# Side-chain swaps in a minibinder against an Alistipes Arm DNA-binding domain-containing protein

The target is an Arm DNA-binding domain-containing protein from Alistipes.

Target sequence: MYSWKQDGISVKVVLDKRYLRNNGAYPIRIRVIYKRILKEFNTGIEATPLEWEKIKSSKAKAFLGIQQHIKERFEMIVQITERLSEKQEFSIAALKSLFYEVTCPSLKVDKGQ

Starting binder sequence: DDVELTAFDLLRMALRGYKRAKENGYKPSKRDIFAVLAYMAEDPEDRLDMVEMVIDELKEMPEEVKKIIKEYVNISVEEILRIAEEIESELQ

Co-folded model of the target and the binder:
Amino acid sequence: MYSWKQDGISVKVVLDKRYLRNNGAYPIRIRVIYKRILKEFNTGIEATPLEWEKIKSSKAKAFLGIQQHIKERFEMIVQITERLSEKQEFSIAALKSLFYEVTCPSLKVDKGQ
Amino acid sequence: DDVELTAFDLLRMALRGYKRAKENGYKPSKRDIFAVLAYMAEDPEDRLDMVEMVIDELKEMPEEVKKIIKEYVNISVEEILRIAEEIESELQ
């Protein structure tokens, strides 16, 4: 699955097997490791281990939407990380602030009411 | 569902898992302290990143914390570090 590593910063898409859901699925998360902190960001997608293997490698149309959503979240985190690192401003806290600023309002608040 | 773990958090999880295995009648080896890393990290590169975090934490650990850990698992922090460095070497 997607991974990126530069300047001591590691970004990787993982199946988080610590958090089993009721349906036998685990959350798909984006794991960032920098210095002595590990941070995981949600994708909003869950998968069983069998589905996870298919998401990683299947070319079937049924998985295209899920794969694109994961790719978009991964690329967003990498882009923020690269920008912060180029400015010598990278920290997990800075990444977290910028990522949630971009994603949380568009995911939760636009109800068109 | 916010997940954020320090290197000490990872070490604490590893030590608790080892301790629980002994309490449940299993006989884990000292190397099994780091079994949690294999569970959390599917591939060797991810395990390497995690074990490096823990090595850095162990190298900077205050003496009073080393005593608490020794009492908790009956293994010195120096031995835990040596085992972590062996695992790091194997993953490289």
């Amino acid at each position: 699955m997607y991974s990126w590593k530069q300047d001591g910063i590691s970004v990787k898409v993982v199946l988080d097997k610590r958090y089993l859901r009721n349906n036998g699925a685990y959350p798909i998360r984006i794991r960032v490791i920098y210095k002595r902190i590990l941070k995981e960001f949600n994708t909003g997608i869950e998968a069983t281990p069998l589905e996870w293997e298919k998401i990683k490698s299947s070319k079937a149309k049924a998985f295209l939407g899920i794969q694109q959503h994961i790719k978009e979240r991964f690329e967003m985190i990498v882009q923020i990380t690269e920008r912060l690192s180029e400015k010598q401003e990278f920290s997990i806290a800075a990444l977290k602030s910028l990522f949630y600023e971009v994603t949380c309002p568009s995911l939760k608040v636009d109800k068109g009411q | 569902d916010d997940v954020e773990l320090t290197a000490f958090d990872l070490l604490r999880m590893a030590l608790r898992g080892y301790k629980r295995a002994k309490e449940n009648g299993y006989k884990p080896s000292k190397r099994d302290i780091f079994a949690v890393l294999a569970y959390m990290a599917e591939d060797p590169e991810d395990r390497l990143d995690m074990v490096e975090m823990v090595i850095d934490e162990l190298k900077e650990m205050p003496e009073e914390v080393k005593k608490i850990i020794k009492e908790y698992v009956n293994i010195s922090v120096e031995e835990i570090l040596r085992i972590a460095e062996e695992i790091e070497s194997e993953l490289q």

All structures and effects on binding described here are computational predictions, not measurements.

## V3I, E4A and D46S

The V3I, E4A, D46S variant is predicted to lose much of its affinity relative to the starting design, which remains the template (the best design so far).

In the template, binder V3 lies in a short strand, pairs its backbone with target E40 and rests against target Y19. Its neighbor E4 lies against target I37 and K39 and forms a salt bridge with target K96, while D46, in binder helix 3, pairs with target R31. The variant has no reliable bound structure. Removing both carboxylates plausibly costs it electrostatic attraction to this basic surface, although the swaps cannot be assessed separately.

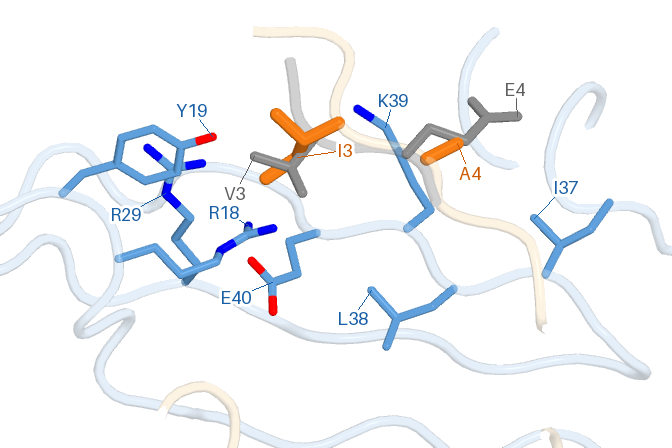
Binder swaps V3I and E4A near target Y19, I37, K39 and E40, with old side chains in gray, new ones in orange and target residues in blue. Dashes in these pictures mark polar contacts in a single prediction; some don't hold up in repeat predictions, and the text doesn't count them.

## V36L, E45D and S89E

The predicted result for V36L, E45D and S89E is an improvement, and this candidate becomes the template.

Binder positions 36, in helix 2, and 89, in helix 5, make no lasting contact with the target before or after the swaps. At position 45, in helix 3, the glutamate grazes target K5, whereas the shorter aspartate grazes target K12. These marginal contacts do not explain the gain.

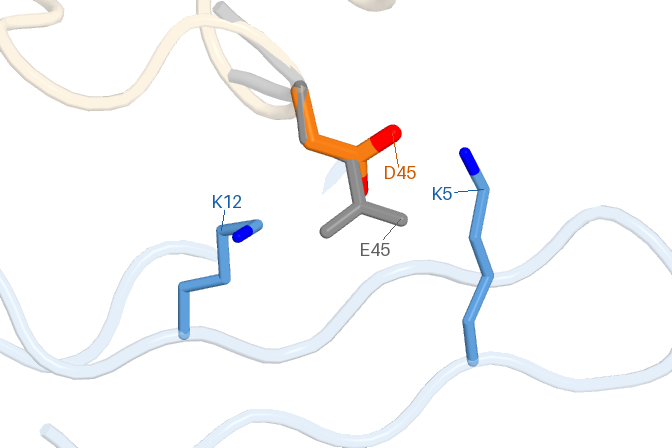
Binder swap E45D with target K5 and K12.

## V3F, L5I and E60L

The interaction made by the V3F, L5I, E60L variant is predicted to be far weaker than the template's, and the swaps are discarded.

Binder V3 and L5 hydrogen-bond through their backbones to target E40 and L38, joining the binder strand to a target strand. E60, in binder helix 3, forms a salt bridge with target R36, which leucine cannot replace. A bulky ring at position 3 might also crowd the paired strands, but the variant cannot be placed on the target with enough certainty to tell.

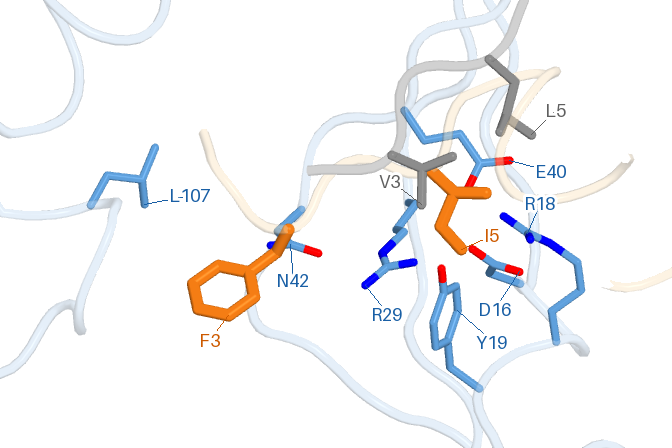
Binder swaps V3F and L5I laid onto the earlier design's pose, near target R18, Y19, R29 and E40.

## D2S and E4K

D2S and E4K together are predicted to make binding much weaker, so the template is unchanged.

Binder D2, in the N-terminal loop, only brushes target K39 and E40 in this template, while E4 lies against target I37 and K39 and pairs with target K96. The candidate yields no dependable complex. It removes acidic groups and introduces a lysine beside target lysines, so charge repulsion is a reasonable, though unisolated, cause.

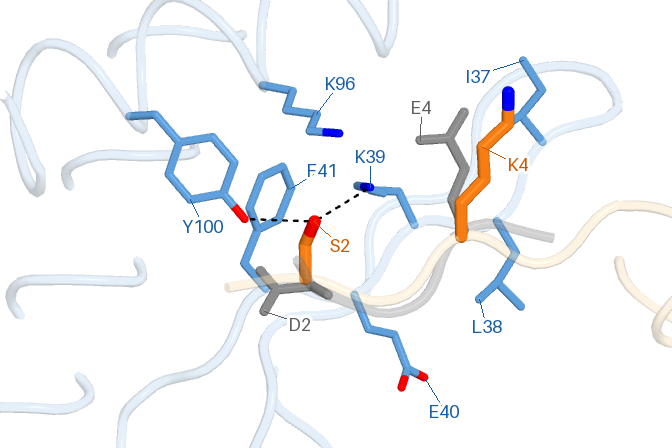
Binder swaps D2S and E4K near target I37, K39, E40 and K96.

## D1H, L5V and D56W

The D1H, L5V, D56W variant is predicted to suffer a large loss of affinity and is not carried forward.

Binder D1 has no persistent contact in the template, whereas H1 makes a backbone hydrogen bond to target N42. V5 preserves the backbone pairing of L5 with target L38. In binder helix 3, D56 lies against target R36, and W56 extends that contact to target K35. Elsewhere, binder D43 loses its salt bridge with target K12. The added contacts apparently do not compensate, perhaps because that salt bridge and negative charge in general matter more.

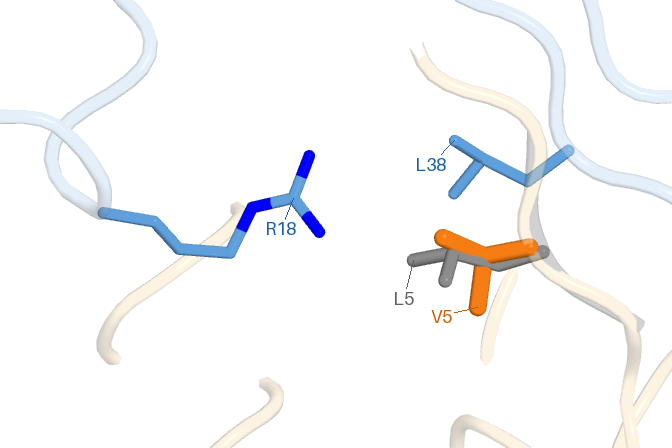
Binder swap L5V with target R18 and L38.

## E52K, K59R and E71D

For E52K, K59R and E71D, the computed outcome is an improvement, and all three swaps enter the template.

Binder positions 52 and 59, in helix 3, and 71, in helix 4, stay clear of the target with either side chain. The only notable interface change is that binder M50 no longer touches target R31, which does not account for the gain. Because E52K makes the binder less acidic, net negative charge alone seems a poor guide.

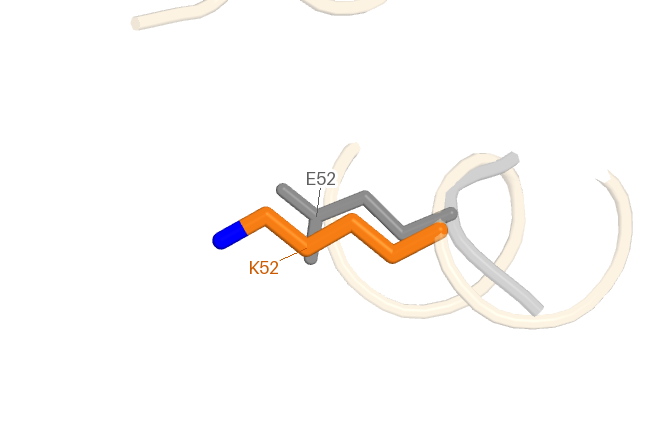
Binder swap E52K, with no target residue close enough to be drawn.

## F8L, S29T and L36F

The modelled interaction of the F8L, S29T, L36F variant loses a great deal of strength against the template, which is retained.

None of these binder positions, in helix 1, a loop and helix 2 respectively, engages the target consistently in either design. However, binder Y39 loses its packing against target K17 and its hydrogen bond to that residue's backbone. Position 36 lies about one helical turn from Y39, so altered packing within the binder may be displacing the tyrosine, though any of the swaps could contribute.

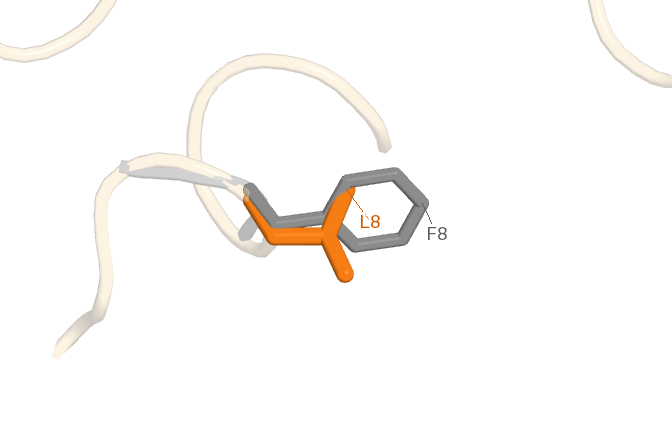
Binder swap F8L, with no target residue near enough to be shown.

## D1E and E57D

D1E and E57D are expected to make binding weaker, and neither is kept.

In the current template, binder D1 makes a salt bridge and a backbone hydrogen bond with target R29. E1 gives these up for a backbone hydrogen bond to target N42. In binder helix 3, D57 maintains the salt bridge that E57 makes with target R36. Both swaps conserve charge, which suggests that side-chain reach matters. The lost R29 pairing is the more visible change, but it is not tested alone.

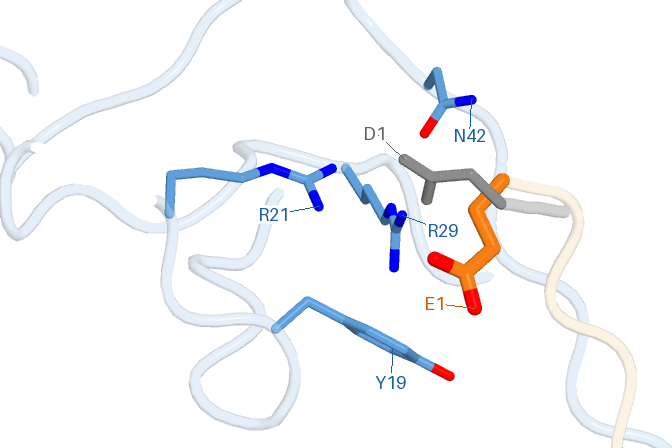
Binder swap D1E near target Y19, R21, R29 and N42.

## A7L, A41T and E60V

The A7L, A41T, E60V variant shows a steep drop in predicted affinity, leaving the template in place.

Binder A7, in helix 1, sits against target R36, and their backbones are hydrogen-bonded. A41, in a binder loop, lightly touches target K17 and R31. No credible bound arrangement emerges for the variant. Larger side chains may not fit where these alanines lie, and valine at position 60 cannot form the glutamate's salt bridge with target R36.

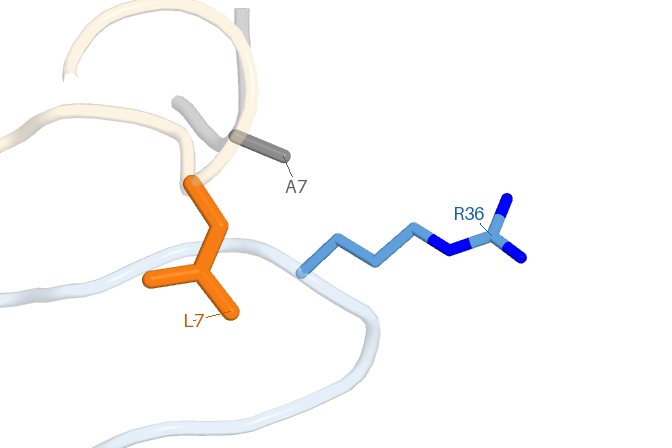
Binder swap A7L beside target R36.

## V3E and P44D

Taken together, V3E and P44D are a predicted improvement, and the candidate becomes the new template.

Binder E3 retains the valine's backbone pairing with target E40 and its packing against target Y19. Its carboxylate adds salt bridges to target R18 and R29 and a hydrogen bond to Y19, although it also approaches the like charges of target D16 and E40. Position 44, in binder helix 3, remains off the interface; aspartate often suits the start of a helix.

The binder's N-terminus also rearranges. D1 and D2 gain hydrogen bonds with target N42, and D2 trades its salt bridge with target K39 for packing against target F41. Binder M13 loses contact with target R18. The arginine pairings offer a plausible explanation for the gain, but P44D may share the credit.

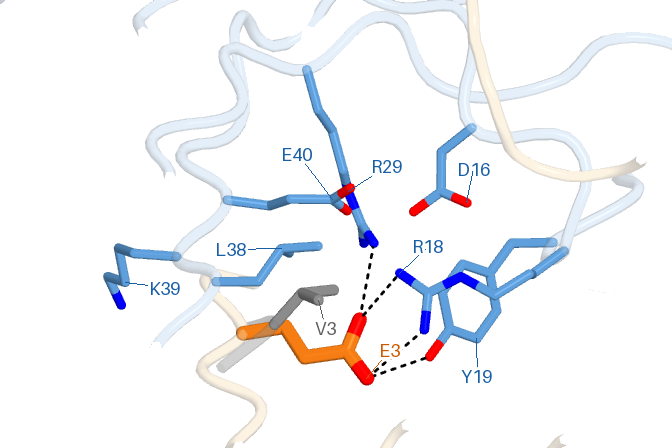
Binder swap V3E among target D16, R18, Y19, R29 and E40.

## E3V, K27E and M61D

The interaction made by the E3V, K27E, M61D variant is predicted to keep roughly the strength of the template, which it does not replace.

Restoring valine at binder position 3 removes both the arginine salt bridges and the nearby like-charge repulsion, while preserving the strand pairing. In the binder loops, position 27 stays away from the target, and D61 skims target R36, which M61 does not. Binder D1 loses its backbone hydrogen bond to target R29, D2 returns from target F41 and N42 to K39, and D45 gains a salt bridge with target K12. These changes may offset one another. Glutamate at position 3 therefore appears compatible with the site without being essential.

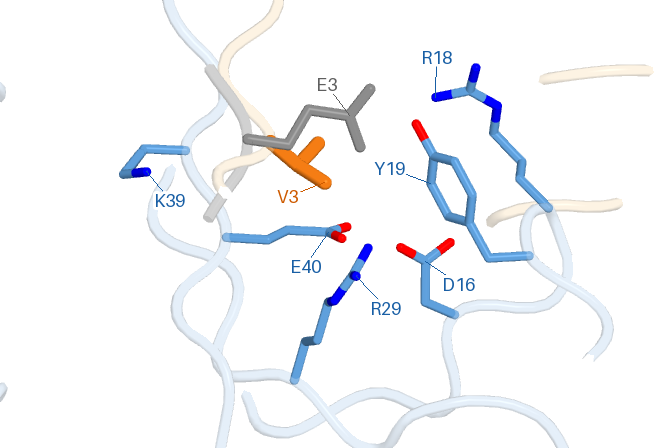
Binder swap E3V near target R18, Y19, R29 and E40.

## A7L and A41V

A7L with A41V makes predicted binding far weaker, and both swaps are dropped.

As before, binder A7 lies against target R36, and A41 sits at the fringe of target K17 and R31. Again the complex cannot be modelled with confidence. Since binder E60 is intact this time, enlarging the two alanines is sufficient for the predicted loss. Crowding is a likely reason, although it is unclear which position is responsible.

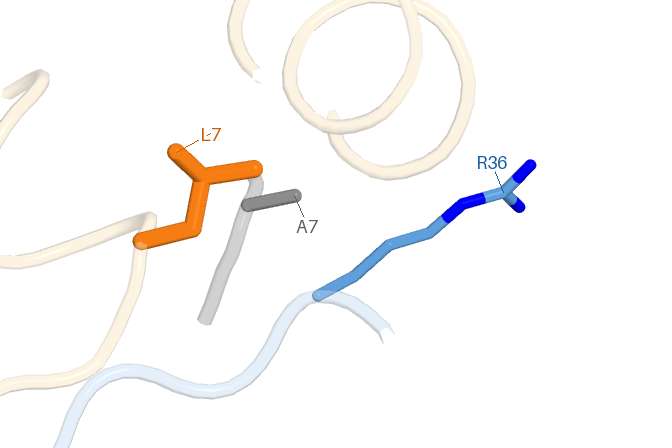
Binder swap A7L next to target R36.

## E3R, D43S and D46N

The E3R, D43S, D46N variant is expected to lose affinity sharply, and the template stands.

Binder E3 pairs with target R18 and R29, the loop residue D43 with target K12, and D46 with target R31. Serine and asparagine can hydrogen-bond but carry no charge, and R3 would face other arginines. The variant has no well-defined binding mode, consistent with a broad loss of charge complementarity.

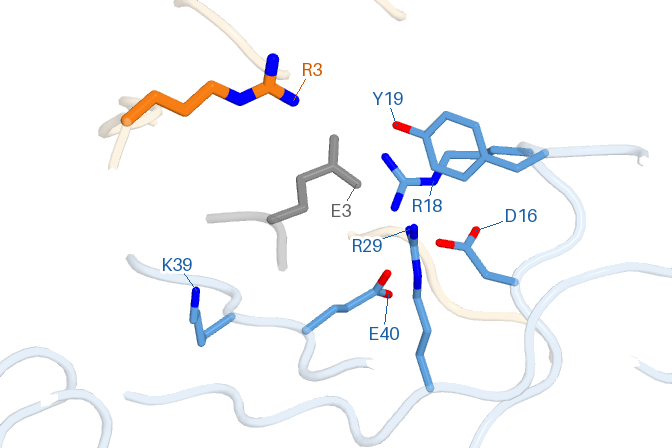
Binder swap E3R laid onto the earlier design's pose, near target D16, R18, Y19, R29 and E40.

## E4P, E42Q and E57K

The prediction for E4P, E42Q and E57K is a major setback, so none is adopted.

Binder E4 lies against target I37 and K39, and proline is poorly suited to its strand. E42, in a binder loop, nestles against target K12, V14 and W52, hydrogen-bonds to W52 and the backbone of target L15, and forms a salt bridge with target K56. Glutamine keeps the shape but lacks the charge. E57K replaces a partner of target R36 with a like charge. Any of these could explain why no trustworthy complex is obtained.

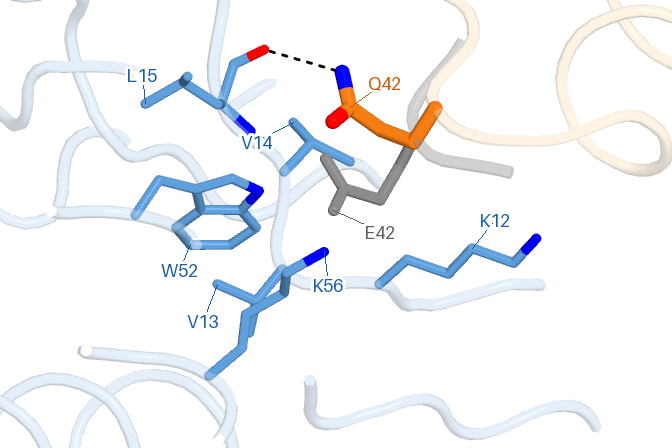
Binder swap E42Q near target K12, V14, L15, W52 and K56.

## E42Q, D46R and E57W

The computed interaction of the E42Q, D46R, E57W variant falls far below the template's in strength, and the candidate is set aside.

Binder E42, D46 and E57 form salt bridges with target K56, R31 and R36, respectively. None of the replacements can do so, and R46 would probably repel target K12 and R31. The variant's position on the target is unresolved. Both candidates containing E42Q fare badly, but both also alter E57, so the glutamine's own effect is unknown.

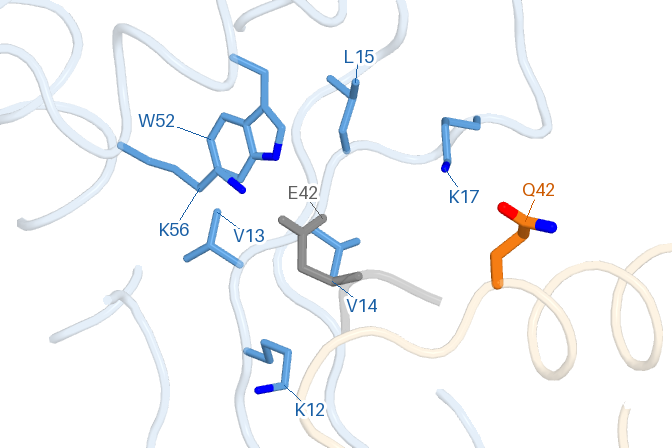
Binder swap E42Q laid onto the earlier design's pose, near target K12, L15, W52 and K56.

## L5F, D45E and M50F

L5F, D45E and M50F are predicted to make binding weaker, and the template is kept.

Binder F5 retains the backbone pairing with target L38 and newly contacts target R18. At binder position 45, the salt bridge moves from target K5 to K12. In binder helix 3, M50 touches target L38, while F50 also reaches target R31 and I33. Binder D1 gains a hydrogen bond to target N42, and D2 a salt bridge with target K39. However, binder L10 and M53 both lose contact with L38, suggesting that the rings disturb the existing hydrophobic fit.

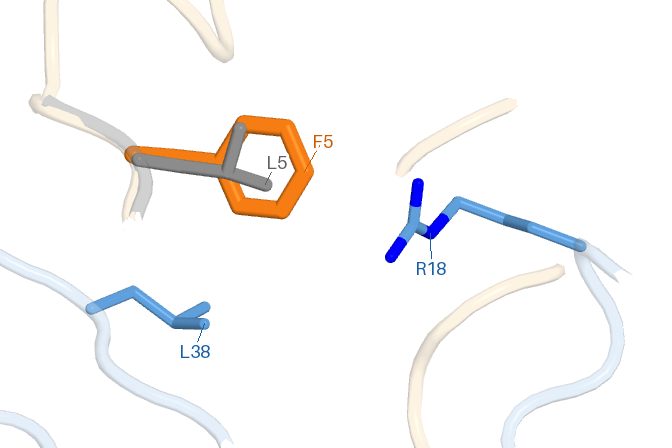
Binder swap L5F with target R18 and L38.

## The resulting design

The best design overall is the template established by V3E and P44D, which also carries V36L, E45D, S89E, E52K, K59R and E71D. Its interface is modelled confidently, and it is predicted to bind far better than the starting design.

Final binder sequence: DDEELTAFDLLRMALRGYKRAKENGYKPSKRDIFALLAYMAEDDDDRLDMVKMVIDELREMPEEVKKIIKDYVNISVEEILRIAEEIEEELQ

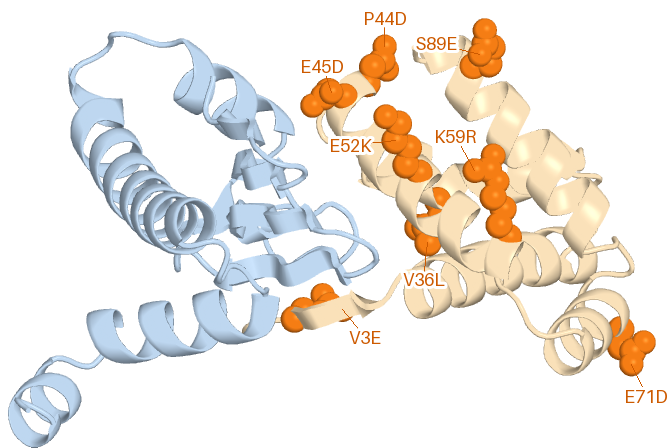
The final complex, with the target in pale blue, the binder in pale orange and side chains that differ from the start as orange spheres.

## What the predictions favor against this target

The predictions favor a binder whose backbone at positions 3, 5 and 7 pairs with target E40, L38 and R36. Glutamate or valine suits binder position 3, glutamate position 4 and leucine position 5, with small alanines at 7 and 41. Flexible, nonaromatic side chains at binder L10, M50 and M53 cover target L38, with M53 also reaching target I33 and I37. Binder Y39 and M40 lie against target K17 and R18.

Around these contacts, the favored designs place acidic residues opposite the target's basic ones. Binder E3 meets target R18 and R29, E42 meets K56, D43 meets K12, and D46 meets R31. Binder D45 and D49 pair with target K5, and E57 and E60 with target R36.

The predictions generally disfavor neutralizing or reversing these interface charges, enlarging the two alanines together, or adding aromatic bulk near the paired strands, even when it creates new contacts. Positions away from the interface can also shift predicted binding in either direction. Because every candidate combines swaps, these preferences are firmer as a pattern than for any single residue.